# Design review: a nanobody against a Dabb family protein

The target is a Dabb family protein from a Phycisphaeraceae bacterium.

Target sequence: MLRILCASTLAACAIGLAGCSTCPSSQTAPAPRPALISHIVLISLHDTGDIPSLIADSDRLLPFIPGVVAYAAGQHIDTGRPSVLTDYHVGLYIGFASVQDYAVYVDHPNHVELVETWRPRIASLRVWDVLDETP

Starting nanobody, numbered sequentially along the chain: QVQLQESGGGLVQAGGSLRLSCTYSGQLFILTPMGWFRQAPGKERETVATIGPTGRRIQYADAVKGRFTISRDNAKDTVYLEMNSLKPEDTAVYYCASDWDWFSIDDPANWGQGTQVTVSS

In silico complex, binder last:
């Protein structure tokens, strides 16, 4: 912890000092909270050849629904951790700022189109809804 | 646990009207799609009308279009079926149902006990 000095000399340059001489800790901002409600969907398909098409349709339809404030879609990745579930093919993350925005999403034509297109090709679907309670 | 309670059934003459109500007892009615179904004697249960959480998405069976109106009051956790121009073929037990998701739309998880509607000629 070093503060550079001041006017020790006539023409010397200034070095910031004084008051808060203790160095501030080097601290990054916390990650932003993505949403109030995180809607997480894990999908298994009858045909894994359909994975790219499901992701493409989800990307085209879901992030443009009013009230979706965060969105991700992708396939399972094996990170090597024992706790990672491996019994799904595609994950969707959809974040909402309110219960009302979630209700709008459920009724939205884009969401209905995705569901109707993919219902016969999905073998199973599991849903987690998480409320952000971080102070 | 979700509980559904229908009311408003009865006997009515052809051409008459009835209004069915269904109260929803559970969490987050505002997120819940709702529907009316019916089963006539000797027939399979059939969908009558469905309504999404905001009331934006509504669907009717062809046999009831223009005569029946589904609606919901999210402040009262209640769904309604206004039935006008009733016909004898509308005679059935009417059920309120909820909790179908996008993969269970034809097989709702929660059912009311039903209310009888009888339309006399």
């Amino acid at each position: 912890m070093l503060r550079i000095l001041c006017a020790s000399t006539l023409a010397a340059c200034a070095i910031g000092l004084a008051g808060c001489s203790t160095c501030p800790s080097s601290q990054t901002a916390p990650a932003p909270r993505p949403a109030l409600i995180s809607h997480i969907v894990l999908i298994s398909l009858h045909d894994t050849g359909d994975i790219p098409s499901l992701i493409a349709d989800s990307d085209r339809l879901l992030p443009f629904i009013p009230g979706v404030v965060a969105y991700a879609a992708g396939q399972h990745i094996d990170t090597g951790r024992p706790s990672v579930l491996t019994d799904y093919h595609v994950g969707l993350y959809i974040g909402f700022a309110s219960v009302q925005d979630y209700a709008v999403y459920v009724d939205h034509p884009n969401h209905v189109e995705l569901v109707e297109t993919w219902r016969p090709r999905i073998a199973s679907l599991r849903v987690w809804d998480v409320l952000d309670e971080t102070p | 646990q979700v509980q559904l309670q229908e009311s408003g059934g009865g006997l009515v003459q052809a051409g008459g009207s009835l209004r069915l109500s269904c109260t929803y007892s559970g969490q987050l009615f505002i997120l819940t799609p709702m529907g009316w179904f019916r089963q006539a004697p000797g027939k399979e249960r059939e969908t009558v009308a469905t309504i999404g959480p905001t009331g934006r998405r509504i669907q009717y069976a062809d046999a009831v279009k223009g005569r029946f109106t589904i609606s919901r009051d999210n402040a009262k956790d209640t769904v309604y079926l206004e039935m006008n121009s009733l016909k004898p073929e509308d005679t059935a037990v009417y059920y309120c149902a909820s909790d179908w998701d996008w993969f269970s739309i034809d097989d709702p998880a929660n059912w009311g006990q039903g209310t009888q509607v009888t339309v006399s000629s």

All structures and binding effects described here are computed predictions, not experimental measurements.

## Step 1: G52A/G55R/W102G/F103L

G52A/G55R/W102G/F103L scores far below the starting design, which remains the baseline. In the baseline's CDR3, Trp102 rests against target Val115 and Leu125, and Phe103 against target Ile122 and Leu125, while the two CDR2 glycines only graze target Asp107. The variant has no reliable bound pose. Stripping aromatic bulk from a hydrophobic contact is a plausible cause, but replacing the glycines could also distort CDR2.

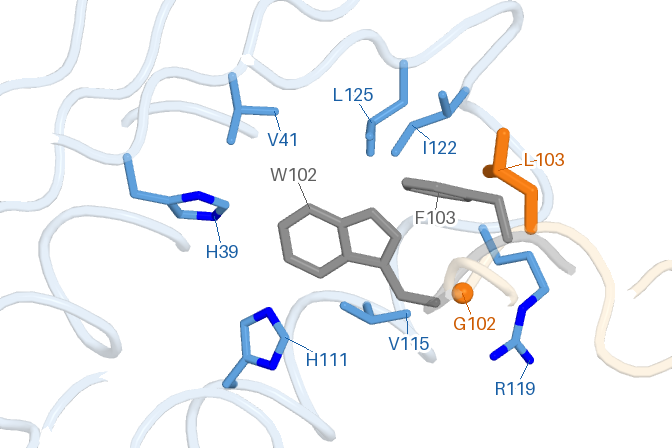
W102G/F103L near target Val115, Arg119, Ile122 and Leu125, with old side chains in gray, new ones in orange and target residues in blue. Here and below, any dashes link polar atoms that lie close in one sampled model; the text goes by what most predictions agree on, which may be fewer bonds.

## Step 2: F103I

F103I is predicted to be tolerated, scoring about level with the baseline, and is not carried forward. Isoleucine meets the same target residues as phenylalanine, Ile122 and Leu125. This patch appears to accept an aliphatic side chain as readily as an aromatic ring.

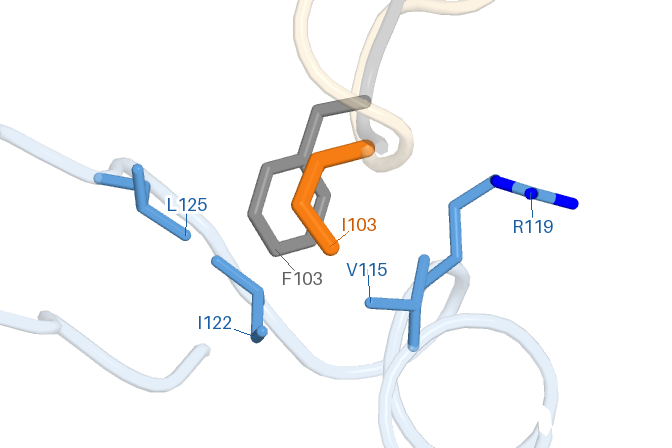
F103I beside target Val115, Arg119, Ile122 and Leu125.

## Step 3: W102R

W102R is predicted to be severely damaging, so the baseline stands. Binder Trp102 combines nonpolar contacts to target Val115 and Leu125 with a backbone hydrogen bond to target Arg119. With arginine there, the nanobody cannot be placed with confidence. A positive charge probably fits poorly among hydrophobic side chains and close to another arginine.

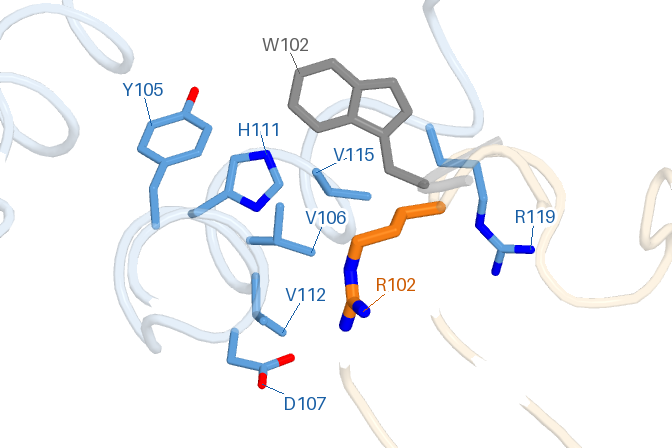
W102R with target His111, Val112, Val115 and Arg119.

## Step 4: P53T

P53T is predicted to strengthen binding and becomes the baseline. In CDR2, threonine keeps proline's contacts with target Ala103 and Val106 and adds a hydrogen bond to the Ala103 backbone. That alanine also gains a contact with binder Ile30 and loses one with binder Thr54. Threonine likely suits this helix because it is compact yet can donate a hydrogen bond, which proline cannot.

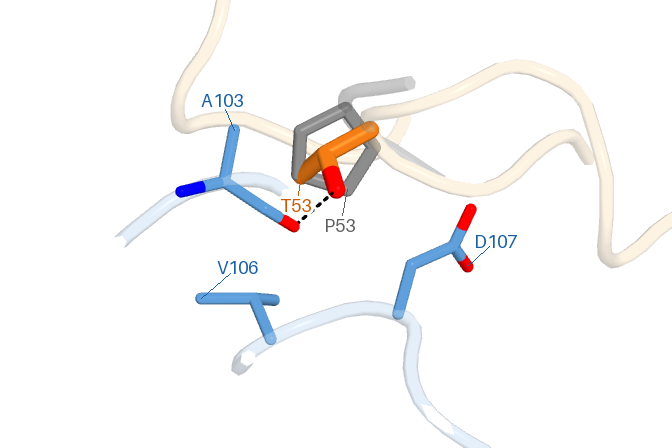
P53T beside target Ala103, Val106 and Asp107.

## Step 5: L28Y/W102P/F103L/I105P

L28Y/W102P/F103L/I105P scores above the baseline, and all four mutations are carried forward. In CDR1, Tyr28 takes over leucine's contact with target Val99. In CDR3, Pro102 gives up tryptophan's packing against target Val115, Arg119, Ile122 and Leu125 but retains the backbone hydrogen bond to Arg119. Binder Leu103 still meets target Ile122, Ser124 and Leu125, trading Ala123 for Arg119, and binder Pro105 lies against that arginine as isoleucine did.

The large side chain at binder position 102 is thus dispensable in this setting. The prolines may stiffen the loop in a useful shape, but the contacts do not explain the gain, and no single mutation can be credited.

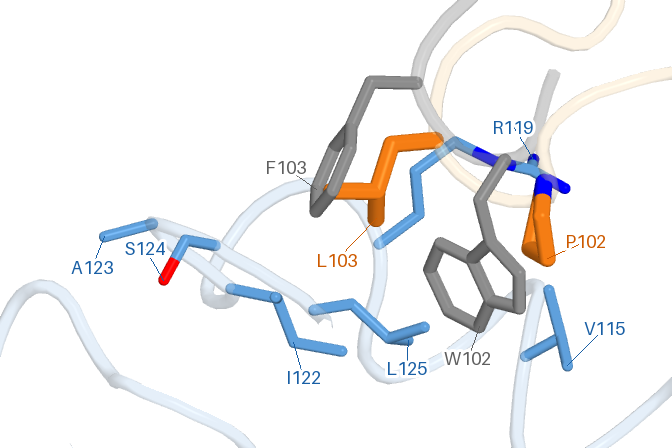
W102P/F103L with target Val115, Arg119 and Ile122 through Leu125.

## Step 6: L31Y/T54Y/R57P/L103Y

The L31Y/T54Y/R57P/L103Y variant is expected to be a much weaker binder and is dropped. It alters contacts in all three loops and yields no dependable pose. In the baseline, binder Leu31 sits against target Val99, Tyr102 and Ala103, binder Thr54 hydrogen-bonds to target Asp107, and binder Arg57 forms a salt bridge with target Glu116. Proline cannot supply that charge, and the tyrosines may crowd their sites, including that of binder Leu103 beside target Ile122. These effects cannot be separated here.

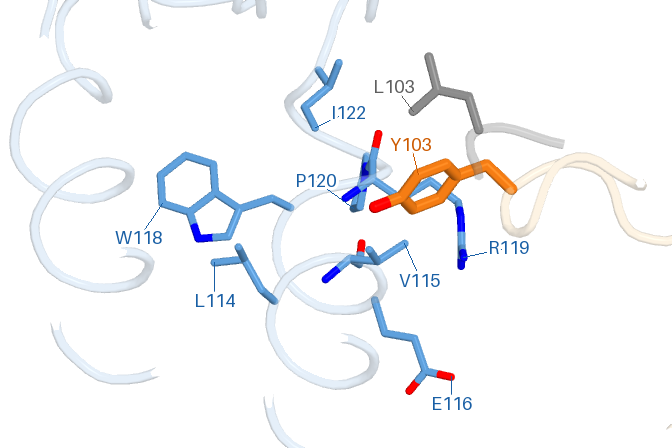
L103Y, laid onto the earlier design's pose, near target Val115, Trp118, Arg119 and Ile122.

## Step 7: T32I/S104D/A109S

T32I/S104D/A109S is predicted to be advantageous and gives the new baseline. Neither CDR1 position 32 nor CDR3 positions 104 and 109 touch the target consistently, before or after, and binder Leu103 loses its contact with target Leu125. The contacts leave the gain unexplained. An indirect effect on loop shape or electrostatics is possible.

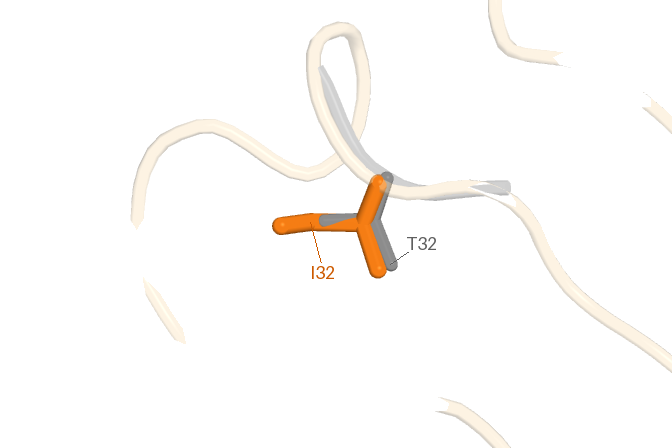
T32I, with no target residue close enough to be drawn.

## Step 8: T53F

T53F is predicted to weaken binding sharply, and threonine stays. In the baseline, binder Thr53 nestles against target Ala103 and Val106, hydrogen-bonds to the Ala103 backbone and makes a backbone hydrogen bond with target Asp107. No trustworthy pose emerges with phenylalanine. Its ring lacks the hydroxyl and is probably too large for a position so close to the helix.

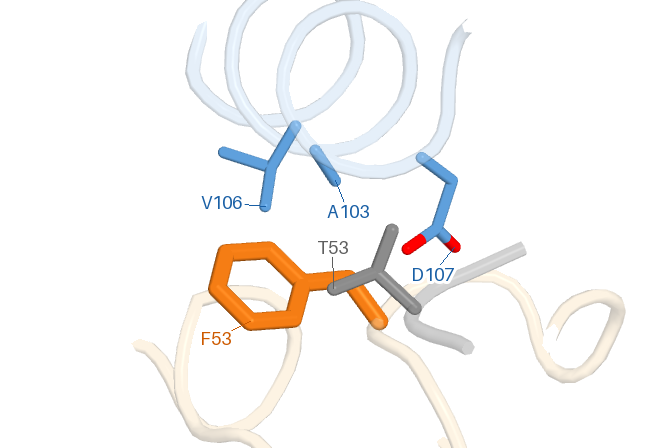
T53F with target Ala103, Val106 and Asp107.

## Step 9: I30G/L31I/P33A/G52I

With I30G/L31I/P33A/G52I, the design scores far below the baseline and is set aside. Binder Ile30 and Leu31 together cover target Val99, Gln100, Tyr102 and Ala103, whereas binder Pro33 and Gly52 only brush target Val106 and Asp107, respectively. The variant's placement is too uncertain to read new contacts. Lost CDR1 packing, a looser loop or crowding at binder position 52 could each contribute.

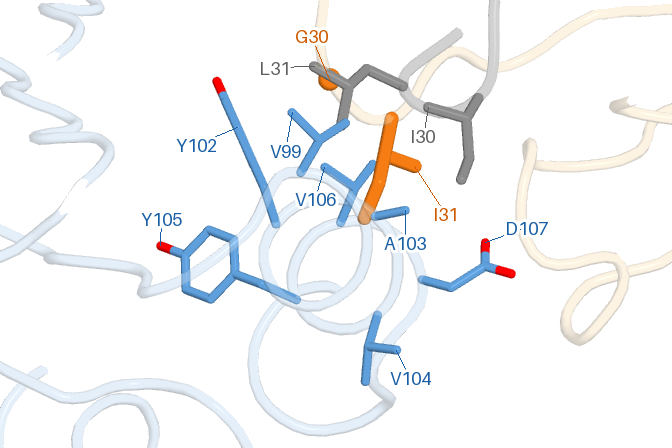
I30G/L31I, laid onto the earlier design's pose, beside target Val99, Tyr102 and Ala103.

## Step 10: Y28L/I32T/T53P/P102W

Y28L/I32T/T53P/P102W restores four starting residues and is predicted to be highly damaging, leaving the baseline unchanged. Binder Leu28 scarcely reaches target Val99, and position 32 still has no steady contact. Binder Pro53 keeps target Val106 but loses threonine's hydrogen bonds, and both it and binder Ile30 lose target Ala103.

There are gains too: binder Trp102 meets target Val115, Ile122 and Leu125, binder Thr54 reaches target Ala103, and binder Gly55 and Arg56 engage target Asp107. These additions evidently do not offset the cost of the combined reversions.

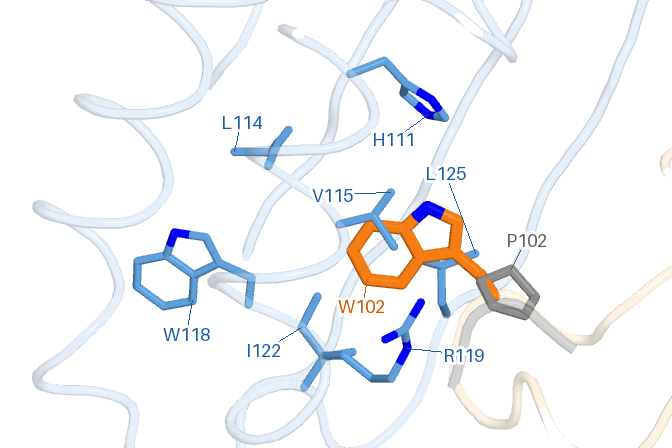
P102W among target Val115, Trp118, Arg119, Ile122 and Leu125.

## Step 11: Y28N/I32T/T53P

Y28N/I32T/T53P is expected to give a far weaker binder and is not kept. The small, polar Asn28 loses tyrosine's contact with target Val99, while binder Thr32 makes no lasting contact. Binder Pro53 fits against target Ala103 and Val106 without the hydrogen bonds, and binder Thr54 replaces Ile30 against that alanine. Losses in CDR1 and CDR2 may add up, since both loops hold the same stretch of the target.

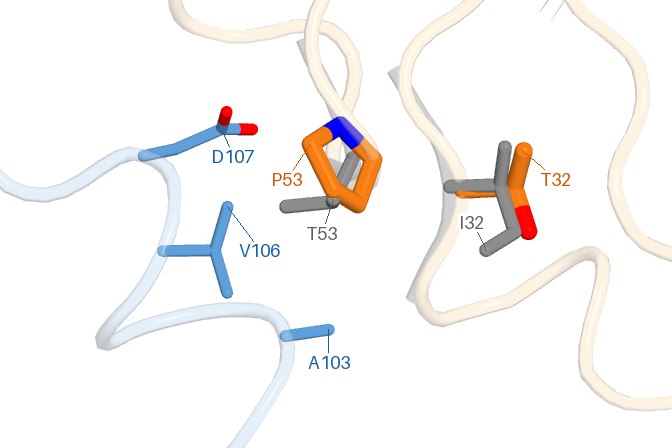
I32T/T53P with target Ala103, Val106 and Asp107.

## Step 12: Y28L/I32P/T53P/R56V

Y28L/I32P/T53P/R56V scores far below the baseline, which is retained. No bound arrangement is predicted with confidence. The mutations remove the hydroxyl of binder Thr53, the tyrosine ring beside target Val99, and the charge of binder Arg56, which lightly touches target Asp107. Proline at position 32 might also bend CDR1, but each mutation's share is unknown.

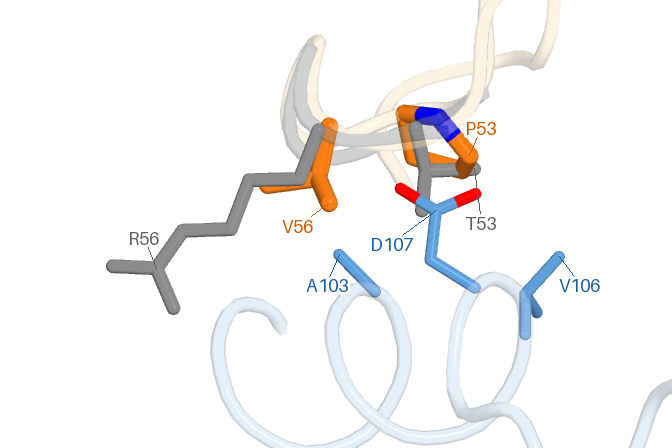
T53P/R56V near target Ala103, Val106 and Asp107.

## Step 13: T53P

T53P alone is predicted to weaken binding, so the baseline keeps threonine. Proline preserves the packing with target Ala103 and Val106 but loses the hydrogen bonds to target Ala103 and Asp107. The alanine again exchanges binder Ile30 for Thr54. This mirrors step 4 and supports a role for hydrogen bonding at this position. The drop is smaller than in steps 10 to 12, suggesting that the accompanying mutations there carry a cost of their own.

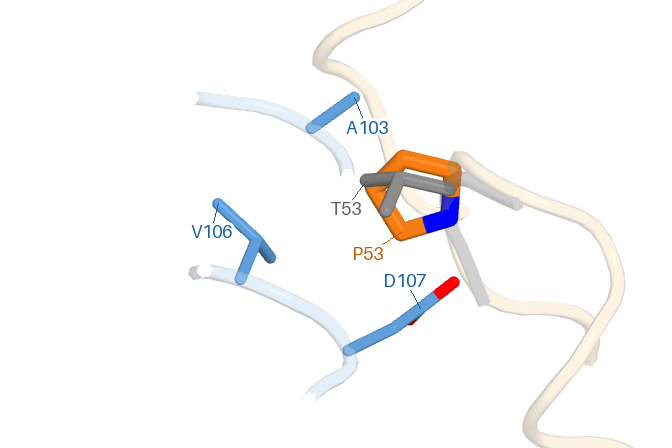
T53P beside target Ala103, Val106 and Asp107.

## Step 14: L103D

L103D is predicted to weaken binding greatly and is discarded. Leucine lies against target Arg119, Ile122 and Ser124, whereas aspartate only skims target Ile122 through Leu125. Elsewhere, binder Pro102 picks up target Leu125 and binder Ile30 loses target Gln100. A short, charged side chain is costly to remove from water and probably cannot replace the nonpolar packing, even with an arginine nearby.

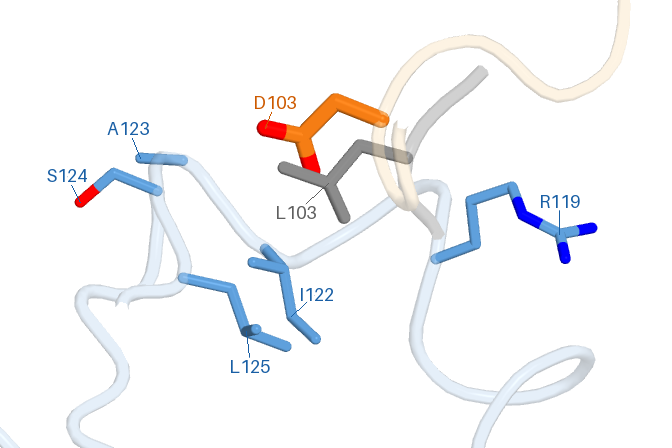
L103D with target Arg119 and Ile122 through Leu125.

## Step 15: I30L/R57Y/L103W

I30L/R57Y/L103W scores far below the baseline and is not adopted. Binder Leu30 adds a contact with target Val99, and binder Trp103 spreads across target Val115, Trp118, Arg119, Ile122 and Leu125. Binder Tyr57 stays against target Val112 but replaces the salt bridge to target Glu116 with a hydrogen bond. The lost charge pair or strain from the bulky tryptophan could be responsible, though neither is isolated. As in step 10, broader contact does not ensure a better prediction.

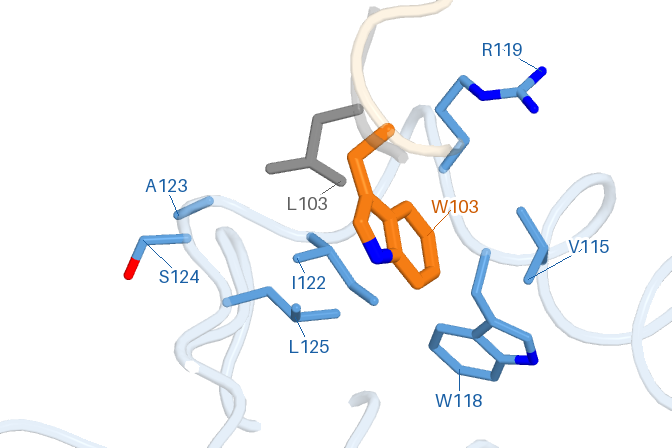
L103W among target Val115, Trp118, Arg119, Ile122 and Leu125.

## The resulting design and what the target favors

The best design is the baseline from step 7, carrying L28Y/T32I/P53T/W102P/F103L/S104D/I105P/A109S. It is expected to be a much stronger binder than the starting nanobody, and its interface is predicted with confidence.

Final sequence: QVQLQESGGGLVQAGGSLRLSCTYSGQYFILIPMGWFRQAPGKERETVATIGTTGRRIQYADAVKGRFTISRDNAKDTVYLEMNSLKPEDTAVYYCASDWDPLDPDDPSNWGQGTQVTVSS

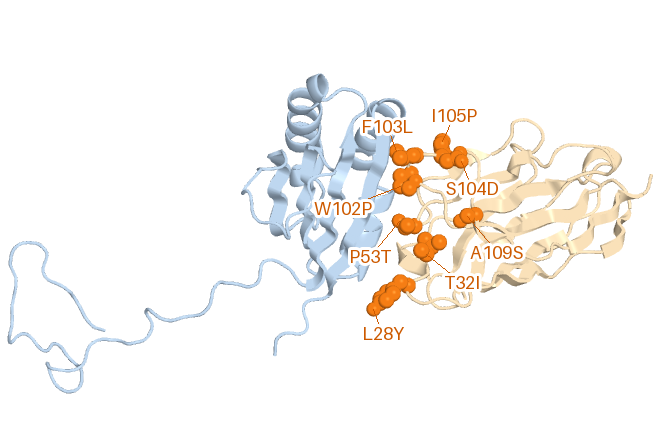
The whole final complex, with the target in pale blue, the binder in pale orange and side chains that differ from the start as orange spheres.

Along the target's helical surface from Val99 to Asp107, the predictions favor nonpolar packing from binder Tyr28, Ile30 and Leu31, next to small hydrogen-bonding residues, Thr53 and Thr54. Thr53 has the clearest support, outscoring both proline and phenylalanine in single mutations. Binder Arg57 pairs with target Glu116 and appears worth keeping, although it is only ever changed alongside other positions.

Around target Arg119 to Leu125, the predictions favor a backbone hydrogen bond from binder position 102 and a moderately sized hydrophobic residue at 103, such as leucine, isoleucine or phenylalanine. Binder Tyr28, Pro102, Leu103 and Pro105 are supported as a group, as are Ile32, Asp104 and Ser109.

On the binder, the clearest things to avoid are phenylalanine or proline at 53, arginine at 102 and aspartate at 103. Combined mutations also suggest caution about removing CDR1's hydrophobic side chains, losing the positive charge at 57, or placing tyrosine or tryptophan at 103.